# Nanobody Changes Against a Glyoxalase-like Domain Protein

The target is a glyoxalase-like domain protein from Amycolatopsis, and the binder is a nanobody. Residues are numbered straight along each chain as shown.

Target sequence: MSDGITMFVMETHNWGKTAKFLQRVGFSLDFETDHNSGQLSNGDGAPVFVVEVPENQEPRTAVVVAVPDESVDAELDVVTQFEDTHYGTREMTVRDPDGRIWTLRAPK

Starting nanobody: EVQLVESGGGLVQAGESLRLSCAASGSISSAKLLGWYRQPPGKQREGVAAILSGGMIVYAESVKGRFAISKANAKNTVYLQMNSLRPEDTAVYYCKVLRGGRTYWGQGTQVTVSS

Predicted structure:
């Protein structure tokens, strides 16, 4: 069912400080948008996509798992069904037994 | 090692379109990043568009809705379709590929948009 962790999405209130933190930890900046988001990675590990969120929103980090198609186990605790994202992906969100939100990303 | 060769640049009038190509000497299907950057005259290189890990596509706000990035894995080629060009899009455009923990850059192709 899963093809593994493809990336992490990390929300932040401050793009510049968070990107600098990750670079100090050993990540390299792969691509930066002109609106406070970008991808960072280190070697063959899963990359991190960092995105700024409004100050009234608690920043979260989500694991993104690649799945081969939209046929997923019916017993998953679904938060949102598969839908198109503004990044051009097909994504579903689910809740794990501890309440963490995971993103399942299928090929389009 | 991967070599990248950009093509498709040129001189055009504002409002016209160009399509850039970036031909890679190796497979791009597993790349964590396939990106286009540009360096305007006298300015720093800036990100324009990218296909990120897992197929996620991002654009600079200044080009959103006008430019479209795509790829053809069978041809190991990344494209940038540039519509409704403006004089401020004048720059050297570079292709970037991140694969196997290594970053590869093309030599660049000049795009000049006259008013």
């Amino acid at each position: 069912m899963s093809d593994g962790i493809t990336m992490f999405v990390m929300e932040t209130h401050n793009w510049g400080k968070t990107a600098k933190f990750l670079q100090r930890v050993g990540f390299s900046l792969d691509f930066e948008t002109d609106h406070n988001s970008g991808q960072l990675s280190n070697g063959d590990g899963a990359p991190v996509f960092v995105v700024e969120v409004p100050e009234n929103q608690e920043p979260r980090t989500a694991v993104v798992v690649a799945v081969p198609d939209e046929s997923v186990d019916a017993e998953l605790d679904v938060v949102t069904q598969f839908e198109d994202t503004h990044y051009g992906t097909r994504e579903m969100t689910v809740r794990d037994p501890d309440g963490r939100i995971w993103t399942l990303r299928a090929p389009k | 090692e991967v070599q990248l060769v950009e093509s498709g640049g040129g001189l055009v009038q504002a409002g016209e379109s160009l399509r850039l190509s970036c031909a890679a000497s190796g497979s791009i299907s597993s790349a964590k990043l396939l990106g286009w950057y540009r360096q305007p005259p006298g300015k720093q290189r800036e990100g324009v568009a990218a296909i990120l890990s897992g197929g996620m596509i991002v654009y600079a706000e200044s080009v959103k809705g006008r430019f479209a990035i795509s790829k053809a894995n069978a041809k190991n080629t990344v494209y940038l379709q540039m519509n409704s060009l403006r004089p401020e899009d004048t720059a050297v455009y570079y292709c970037k590929v991140l694969r196997g923990g290594r970053t590869y850059w093309g030599q660049g192709t000049q795009v000049t948009v006259s008013s």

No laboratory binding data appear here: the structures and the outcomes alike are computed, and every effect described is a prediction.

## G54V and M56F

What happens when two CDR2 residues change together, G54 to valine and M56 to phenylalanine? The pair is predicted to be strongly deleterious, and the starting design stays the current lead. M56 packs on the target's M7, F49 and Y87, while G54 only grazes T6, T89 and R105. With both changes the model finds no reliable binding arrangement. Rigid, bulkier phenylalanine may fit this pocket poorly, but the round cannot separate the two changes.

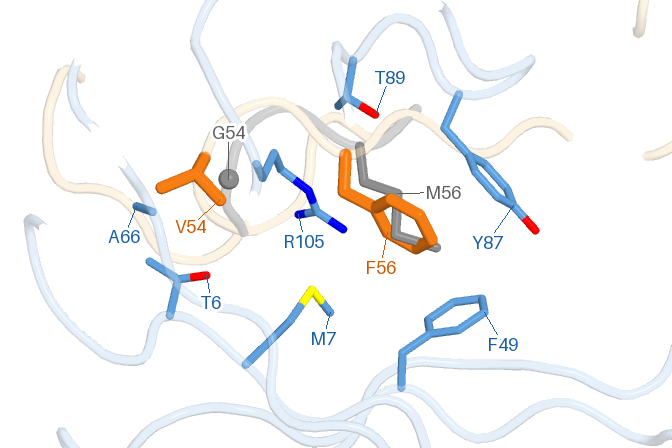
Close-up of G54V and M56F, with old side chains gray, new ones orange and target residues, including M7, F49 and Y87, blue. In every panel, a dashed line is a polar contact in that particular model; some don't hold up in repeat predictions, and the text doesn't count them.

## K32R, G55N, V58P and L98F

Can four changes spread over three loops work together: K32R in CDR1, G55N and V58P in CDR2, and L98F in CDR3? Together they make a much poorer predicted binder, so the lead is unchanged. K32 bonds to the target's G43–G45 stretch, V58 packs on F31, T33, F49 and Y87, and L98 packs on D30. None of these contacts can be trusted in the variant. Proline's restricted backbone may be one problem, though blame cannot be assigned.

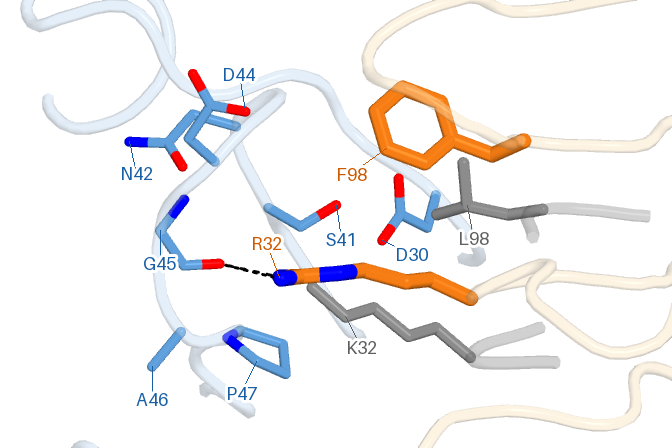
Close-up of K32R and L98F, with target residues including D30, S41 and D44.

## K32S

What does the lysine in CDR1 contribute, if serine replaces it alone? K32S is expected to hurt, and it is not kept. The lysine side chain hydrogen-bonds to the backbone of the target's G43, D44 and G45 and lies against D44; its own backbone bonds to Q39. Serine keeps only the Q39 bond. The likely reason is the loss of a long, positively charged side chain beside an acidic residue.

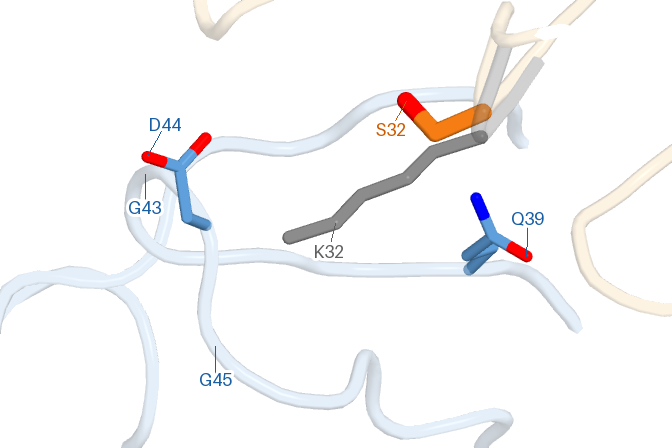
Close-up of K32S, with target residues Q39, G43, D44 and G45.

## I57M and G101N

Do I57M in CDR2 and G101N in CDR3 make a difference as a pair? They come out ahead in the prediction, and both are carried into the current lead. Residue 57 keeps its backbone-to-backbone hydrogen bond with the target's Y87, and N101 makes no steady contact. Elsewhere, K32 gains a bond to S41 but loses one to the backbone of G45, and L33 no longer packs on D30. These mixed shifts do not clearly explain the gain.

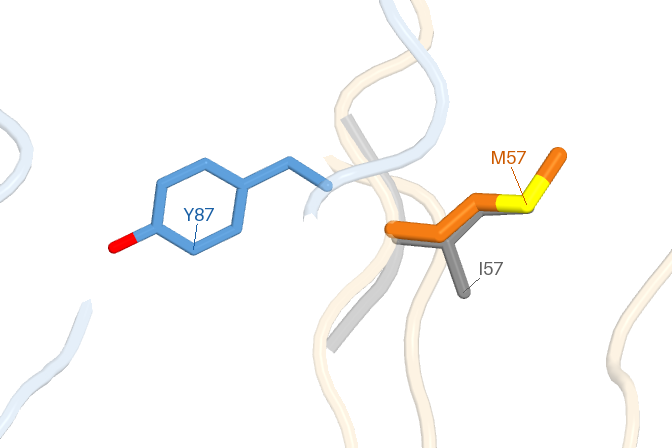
Close-up of I57M, with target residue Y87.

## K32L, M56Y, M57F and Y59D

Starting from that lead, how does a set of K32L in CDR1 with M56Y, M57F and Y59D in CDR2 fare? It is predicted to be strongly deleterious, and the lead stands. Before the changes, K32 bonds to the target's S41 and to the backbone of G43, and M56 fills a space beside M7, F49 and Y87. Afterward no dependable interface is modelled. Leucine cannot replace lysine's charge or side-chain hydrogen bonds, which may contribute, but four changes are entangled here.

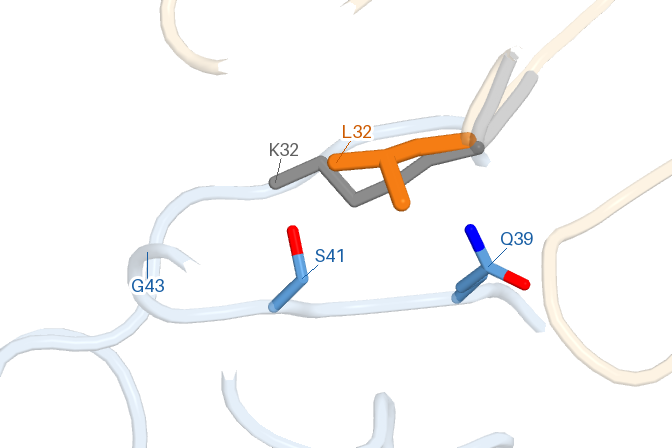
Close-up of K32L, laid onto the earlier design's pose, with target residues Q39, S41 and G43.

## S53G, G54I, G55D and K96R

What if three neighbors in CDR2 become S53G, G54I and G55D, while CDR3 takes K96R? This set is a poorer predicted binder, and none of it is kept. S53 had a backbone bond to the target's Q39 and packed on P47; glycine leaves only light touches on M7 and Q39. R96 still bonds to the backbone of D30, and I54 and D55 add only glancing contacts. The lost contacts at 53 are a plausible cause, not an isolated one.

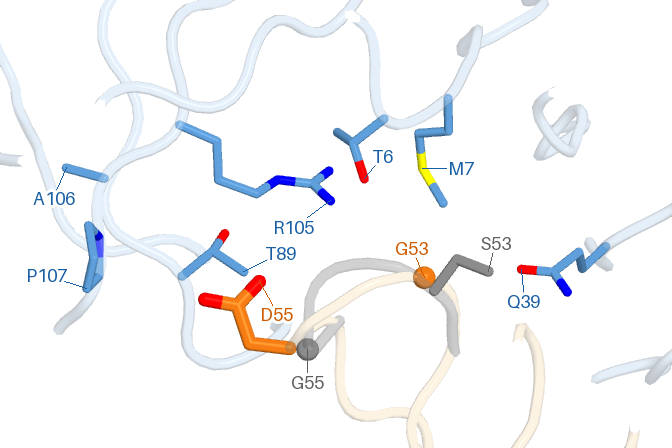
Close-up of S53G and G55D, with target residues including M7, Q39 and R105.

## A50M and L98F

Is there room for larger side chains at A50 in CDR2 and L98 in CDR3, using A50M and L98F? The pair is expected to hurt badly, so the lead is unchanged. Small A50 packs on the target's F31, and L98 packs on D30. The variant yields no interface the model can support. Added bulk at these close-packed points is a reasonable suspect, but either change could be responsible.

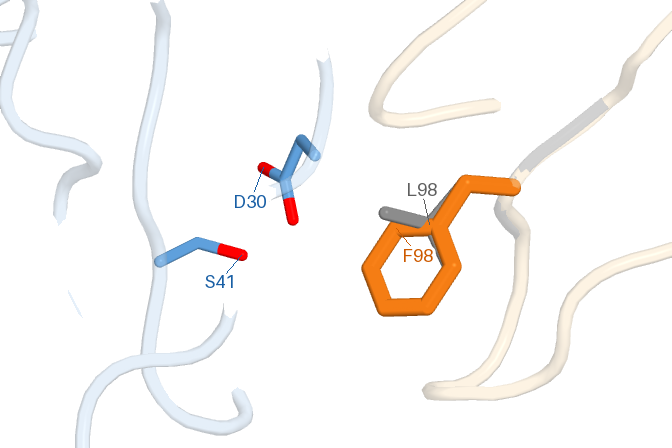
Close-up of L98F, laid onto the earlier design's pose, with target residues D30 and S41.

## K32R, S53T, Y59F and L98F

Could four seemingly mild swaps be tolerated: K32R in CDR1, S53T and Y59F in CDR2, and L98F in CDR3? As a set they are a far weaker predicted binder, and all are dropped. Arginine preserves the positive charge of K32, yet the modelled complex still becomes unreliable. Y59 had only brushed the target's H35, whereas K32, S53 and L98 all had firmer contacts. Similar chemistry evidently does not guarantee a similar fit, though the culprit stays hidden.

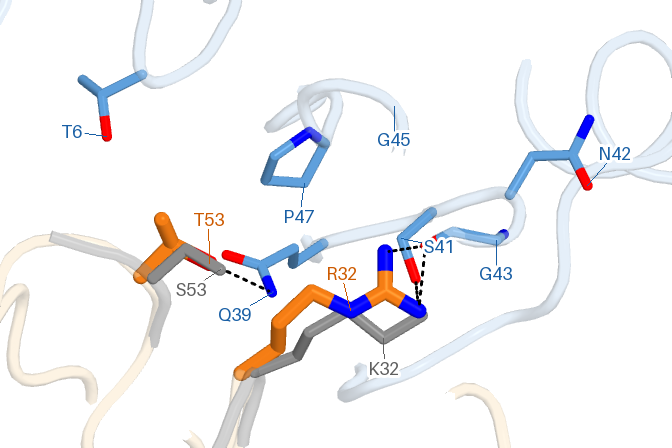
Close-up of K32R and S53T, with target residues including Q39, S41, G43 and P47.

## L33Y, L52I, M56L and Y59S

How do L33Y in CDR1 and L52I, M56L and Y59S in CDR2 behave together? The combination falls far behind in the prediction, leaving the lead in place. L33 packs on the target's F31, L52 on Q39 and F49, and M56 on M7, F49 and Y87. Three of these greasy contact points are altered at once, and no trustworthy pose emerges. Changed side-chain shape may be the trouble, but this round cannot say where.

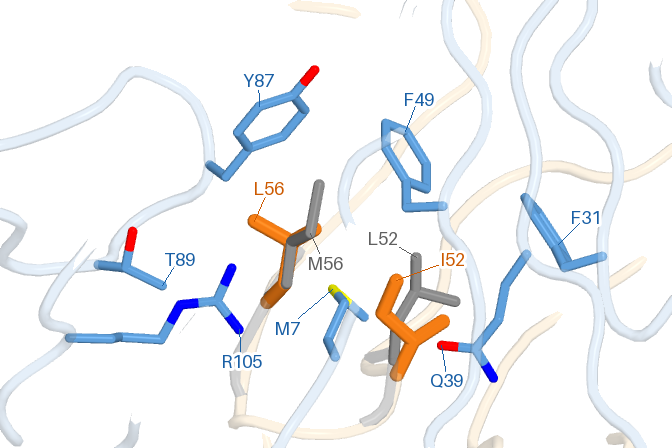
Close-up of L52I and M56L, laid onto the earlier design's pose, with target residues including M7, F31, F49 and Y87.

## M56L

What does M56L do by itself? This single CDR2 change is predicted to be strongly deleterious, and methionine stays. Leucine is also greasy, and it is modelled against the same target residues as before: M7, F49 and Y87. The listed contacts therefore do not explain the large drop. Methionine's longer, more flexible side chain may simply fit better.

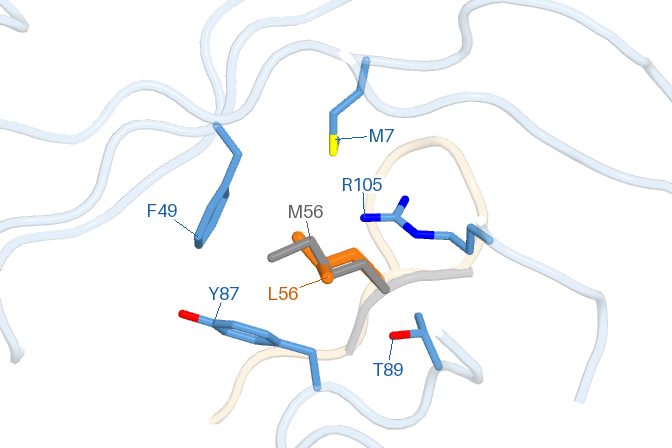
Close-up of M56L, with target residues M7, F49, Y87, T89 and R105.

## M57I

Does returning residue 57 in CDR2 from methionine to isoleucine matter? M57I is predicted to be neutral, so the lead keeps M57. Both residues make the same backbone-to-backbone hydrogen bond with the target's Y87. Because that bond does not use the side chain, it is unsurprising that two greasy residues perform alike.

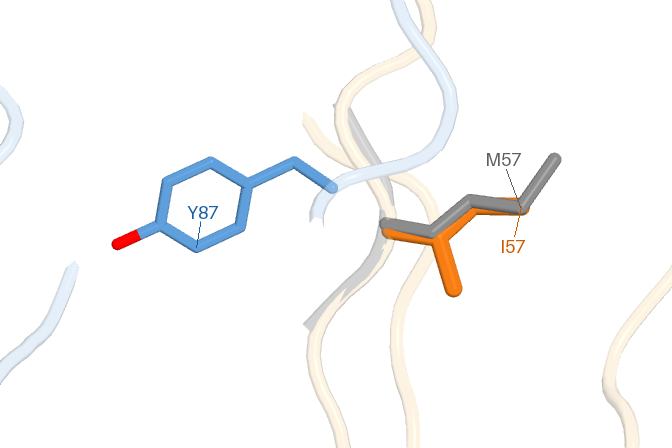
Close-up of M57I, with target residue Y87.

## S53I and K96H

What follows from S53I in CDR2 and K96H in CDR3? The two together are expected to make a weaker binder, and neither is retained. I53 swaps the backbone bond to the target's Q39 for one to R105 and loses the packing on P47. H96 merely skims D30, where lysine had hydrogen-bonded to its backbone. Losing that reach and usual positive charge beside an acidic residue may hurt, but the changes are not separated.

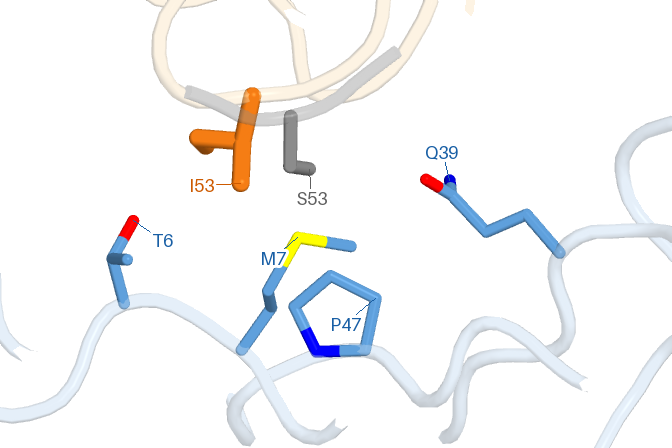
Close-up of S53I, with target residues T6, M7, Q39 and P47.

## K32R, L52H, S53L and M56K

Can CDR1 take K32R while CDR2 takes L52H, S53L and M56K? The prediction is strongly unfavorable, and the lead holds. L52 and M56 had packed on the target's Q39, F49, M7 and Y87. Their replacements are more polar, and no stable arrangement is modelled. Putting a charged lysine into the greasy space around M56 is a likely handicap, though not a proven sole cause.

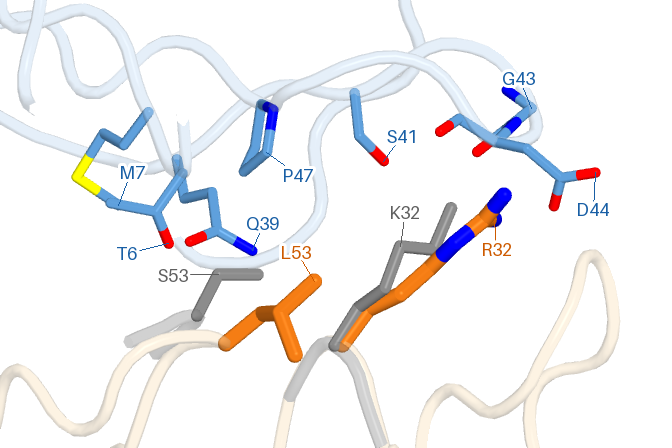
Close-up of K32R and S53L, laid onto the earlier design's pose, with target residues including Q39, S41, G43 and P47.

## L98Y

Will an aromatic residue serve at position 98 in CDR3? On its own, L98Y is a much poorer predicted binder, so leucine remains. L98 packs on the target's D30; with tyrosine, the model no longer settles on a credible interface. The larger aromatic ring probably does not suit the space that leucine occupies.

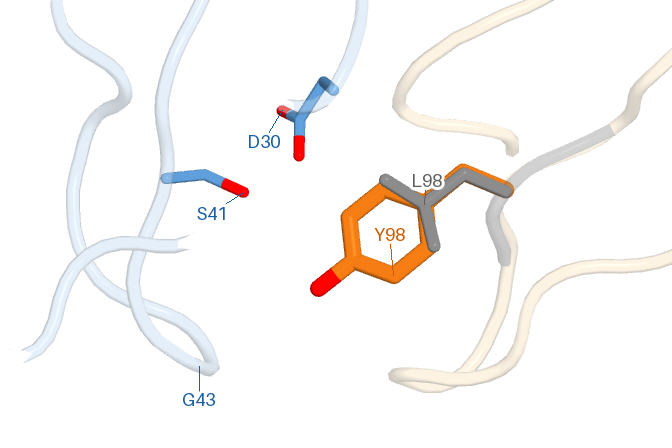
Close-up of L98Y, laid onto the earlier design's pose, with target residues D30, S41 and G43.

## A50R, S53P, M56F and Y59I

What becomes of CDR2 when A50R, S53P, M56F and Y59I arrive together? They are predicted to be strongly deleterious, and the lead is untouched. A50 had packed on the target's F31 and M56 on M7, F49 and Y87, but the variant gives no secure picture of either contact. Large, charged arginine in place of small alanine is one plausible problem. Nothing here judges S53P separately.

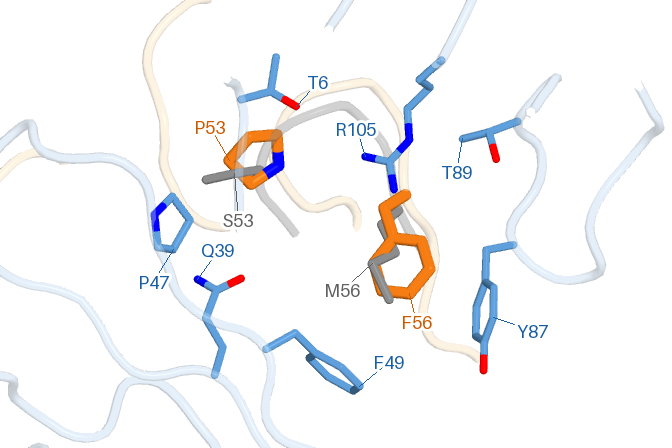
Close-up of S53P and M56F, with target residues including Q39, P47, F49 and Y87.

## S53P

What if S53P in CDR2 is made alone? It is expected to help, and P53 joins the current lead. The backbone bond to the target's Q39 gives way to one with R105, while packing extends from P47 to include M7. S62, in the framework, also gains a backbone bond to D34. Proline's greasy surface beside M7 and P47 may account for part of the benefit.

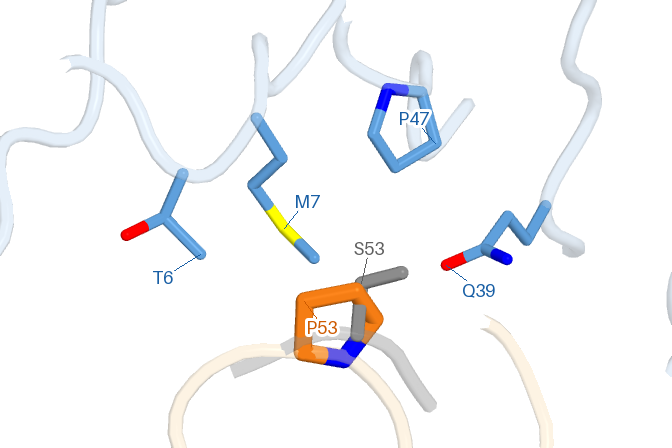
Close-up of S53P, with target residues T6, M7, Q39 and P47.

## M56R and L98V

Can M56R in CDR2 and L98V in CDR3 be accepted by this lead? Together they fall well behind in the prediction, and both are rejected. M56 now packs on the target's R105 as well as M7, F49 and Y87, and L98 still packs on D30. The variant's interface cannot be modelled with confidence. Arginine would bring a second positive charge close to R105, a plausible penalty, but L98V may also contribute.

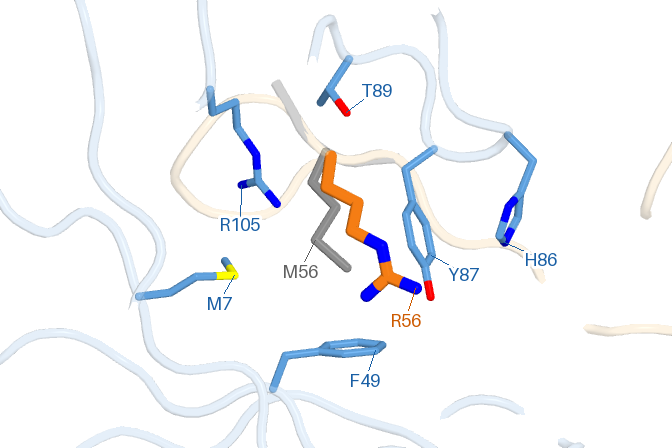
Close-up of M56R, laid onto the earlier design's pose, with target residues including M7, F49, Y87 and R105.

## G54S, G55S, M57I and Y59M

How does CDR2 respond to G54S, G55S, M57I and Y59M as a group? The group is predicted to be beneficial, and all four changes enter the lead. S54 hydrogen-bonds to the target's T6 and R105 and packs on T6, where glycine had made only slight contact. I57 keeps the backbone bond to Y87, while S55 and M59 touch the target lightly. The new polar contacts of S54 are the likeliest help, but the group was not split.

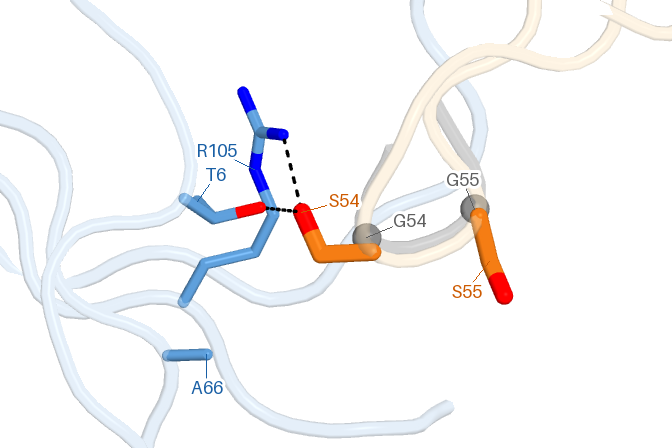
Close-up of G54S and G55S, with target residues T6, A66 and R105.

## The best design

This last lead is the best design overall, and a much better predicted binder than the starting nanobody. It carries S53P, G54S, G55S, Y59M and G101N; residue 57 is isoleucine again.

Final nanobody: EVQLVESGGGLVQAGESLRLSCAASGSISSAKLLGWYRQPPGKQREGVAAILPSSMIVMAESVKGRFAISKANAKNTVYLQMNSLRPEDTAVYYCKVLRGNRTYWGQGTQVTVSS

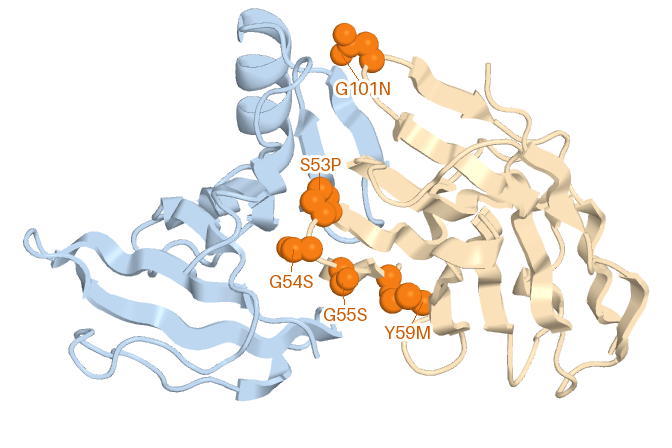
The whole final complex, with the target pale blue, the binder pale orange and side chains that differ from the start shown as orange spheres.

## What this target wants from a binder

The predictions favor methionine at 56, set among the target's M7, F49, Y87 and R105. Leucine alone is strongly unfavorable there, and every set containing an aromatic or positively charged substitute also fails. At 98, leucine beside D30 is favored: tyrosine alone does badly, while phenylalanine and valine were seen only in failing sets.

Keep lysine at 32, where it reaches S41 and the backbone of G43. Serine alone is worse; arginine and leucine remain unproven because they came with other changes. Lysine at 96 also suits D30, but its substitutes were never tested alone.

Position 53 favors proline, supported by a single change, although proline could not rescue one unfavorable set. Position 54 appears to welcome small, polar serine near T6 and R105, whereas valine and isoleucine appeared only in losing sets. Position 57 accepts isoleucine or methionine while its backbone bonds to Y87.

Keep small A50 against F31, and greasy L33, L52 and V58 in their places; changes there appeared only in losing groups, so the caution is tentative. Above all, the predictions advise against crowding or charging the greasy center of CDR2, and against assuming that a similar residue will fit equally well.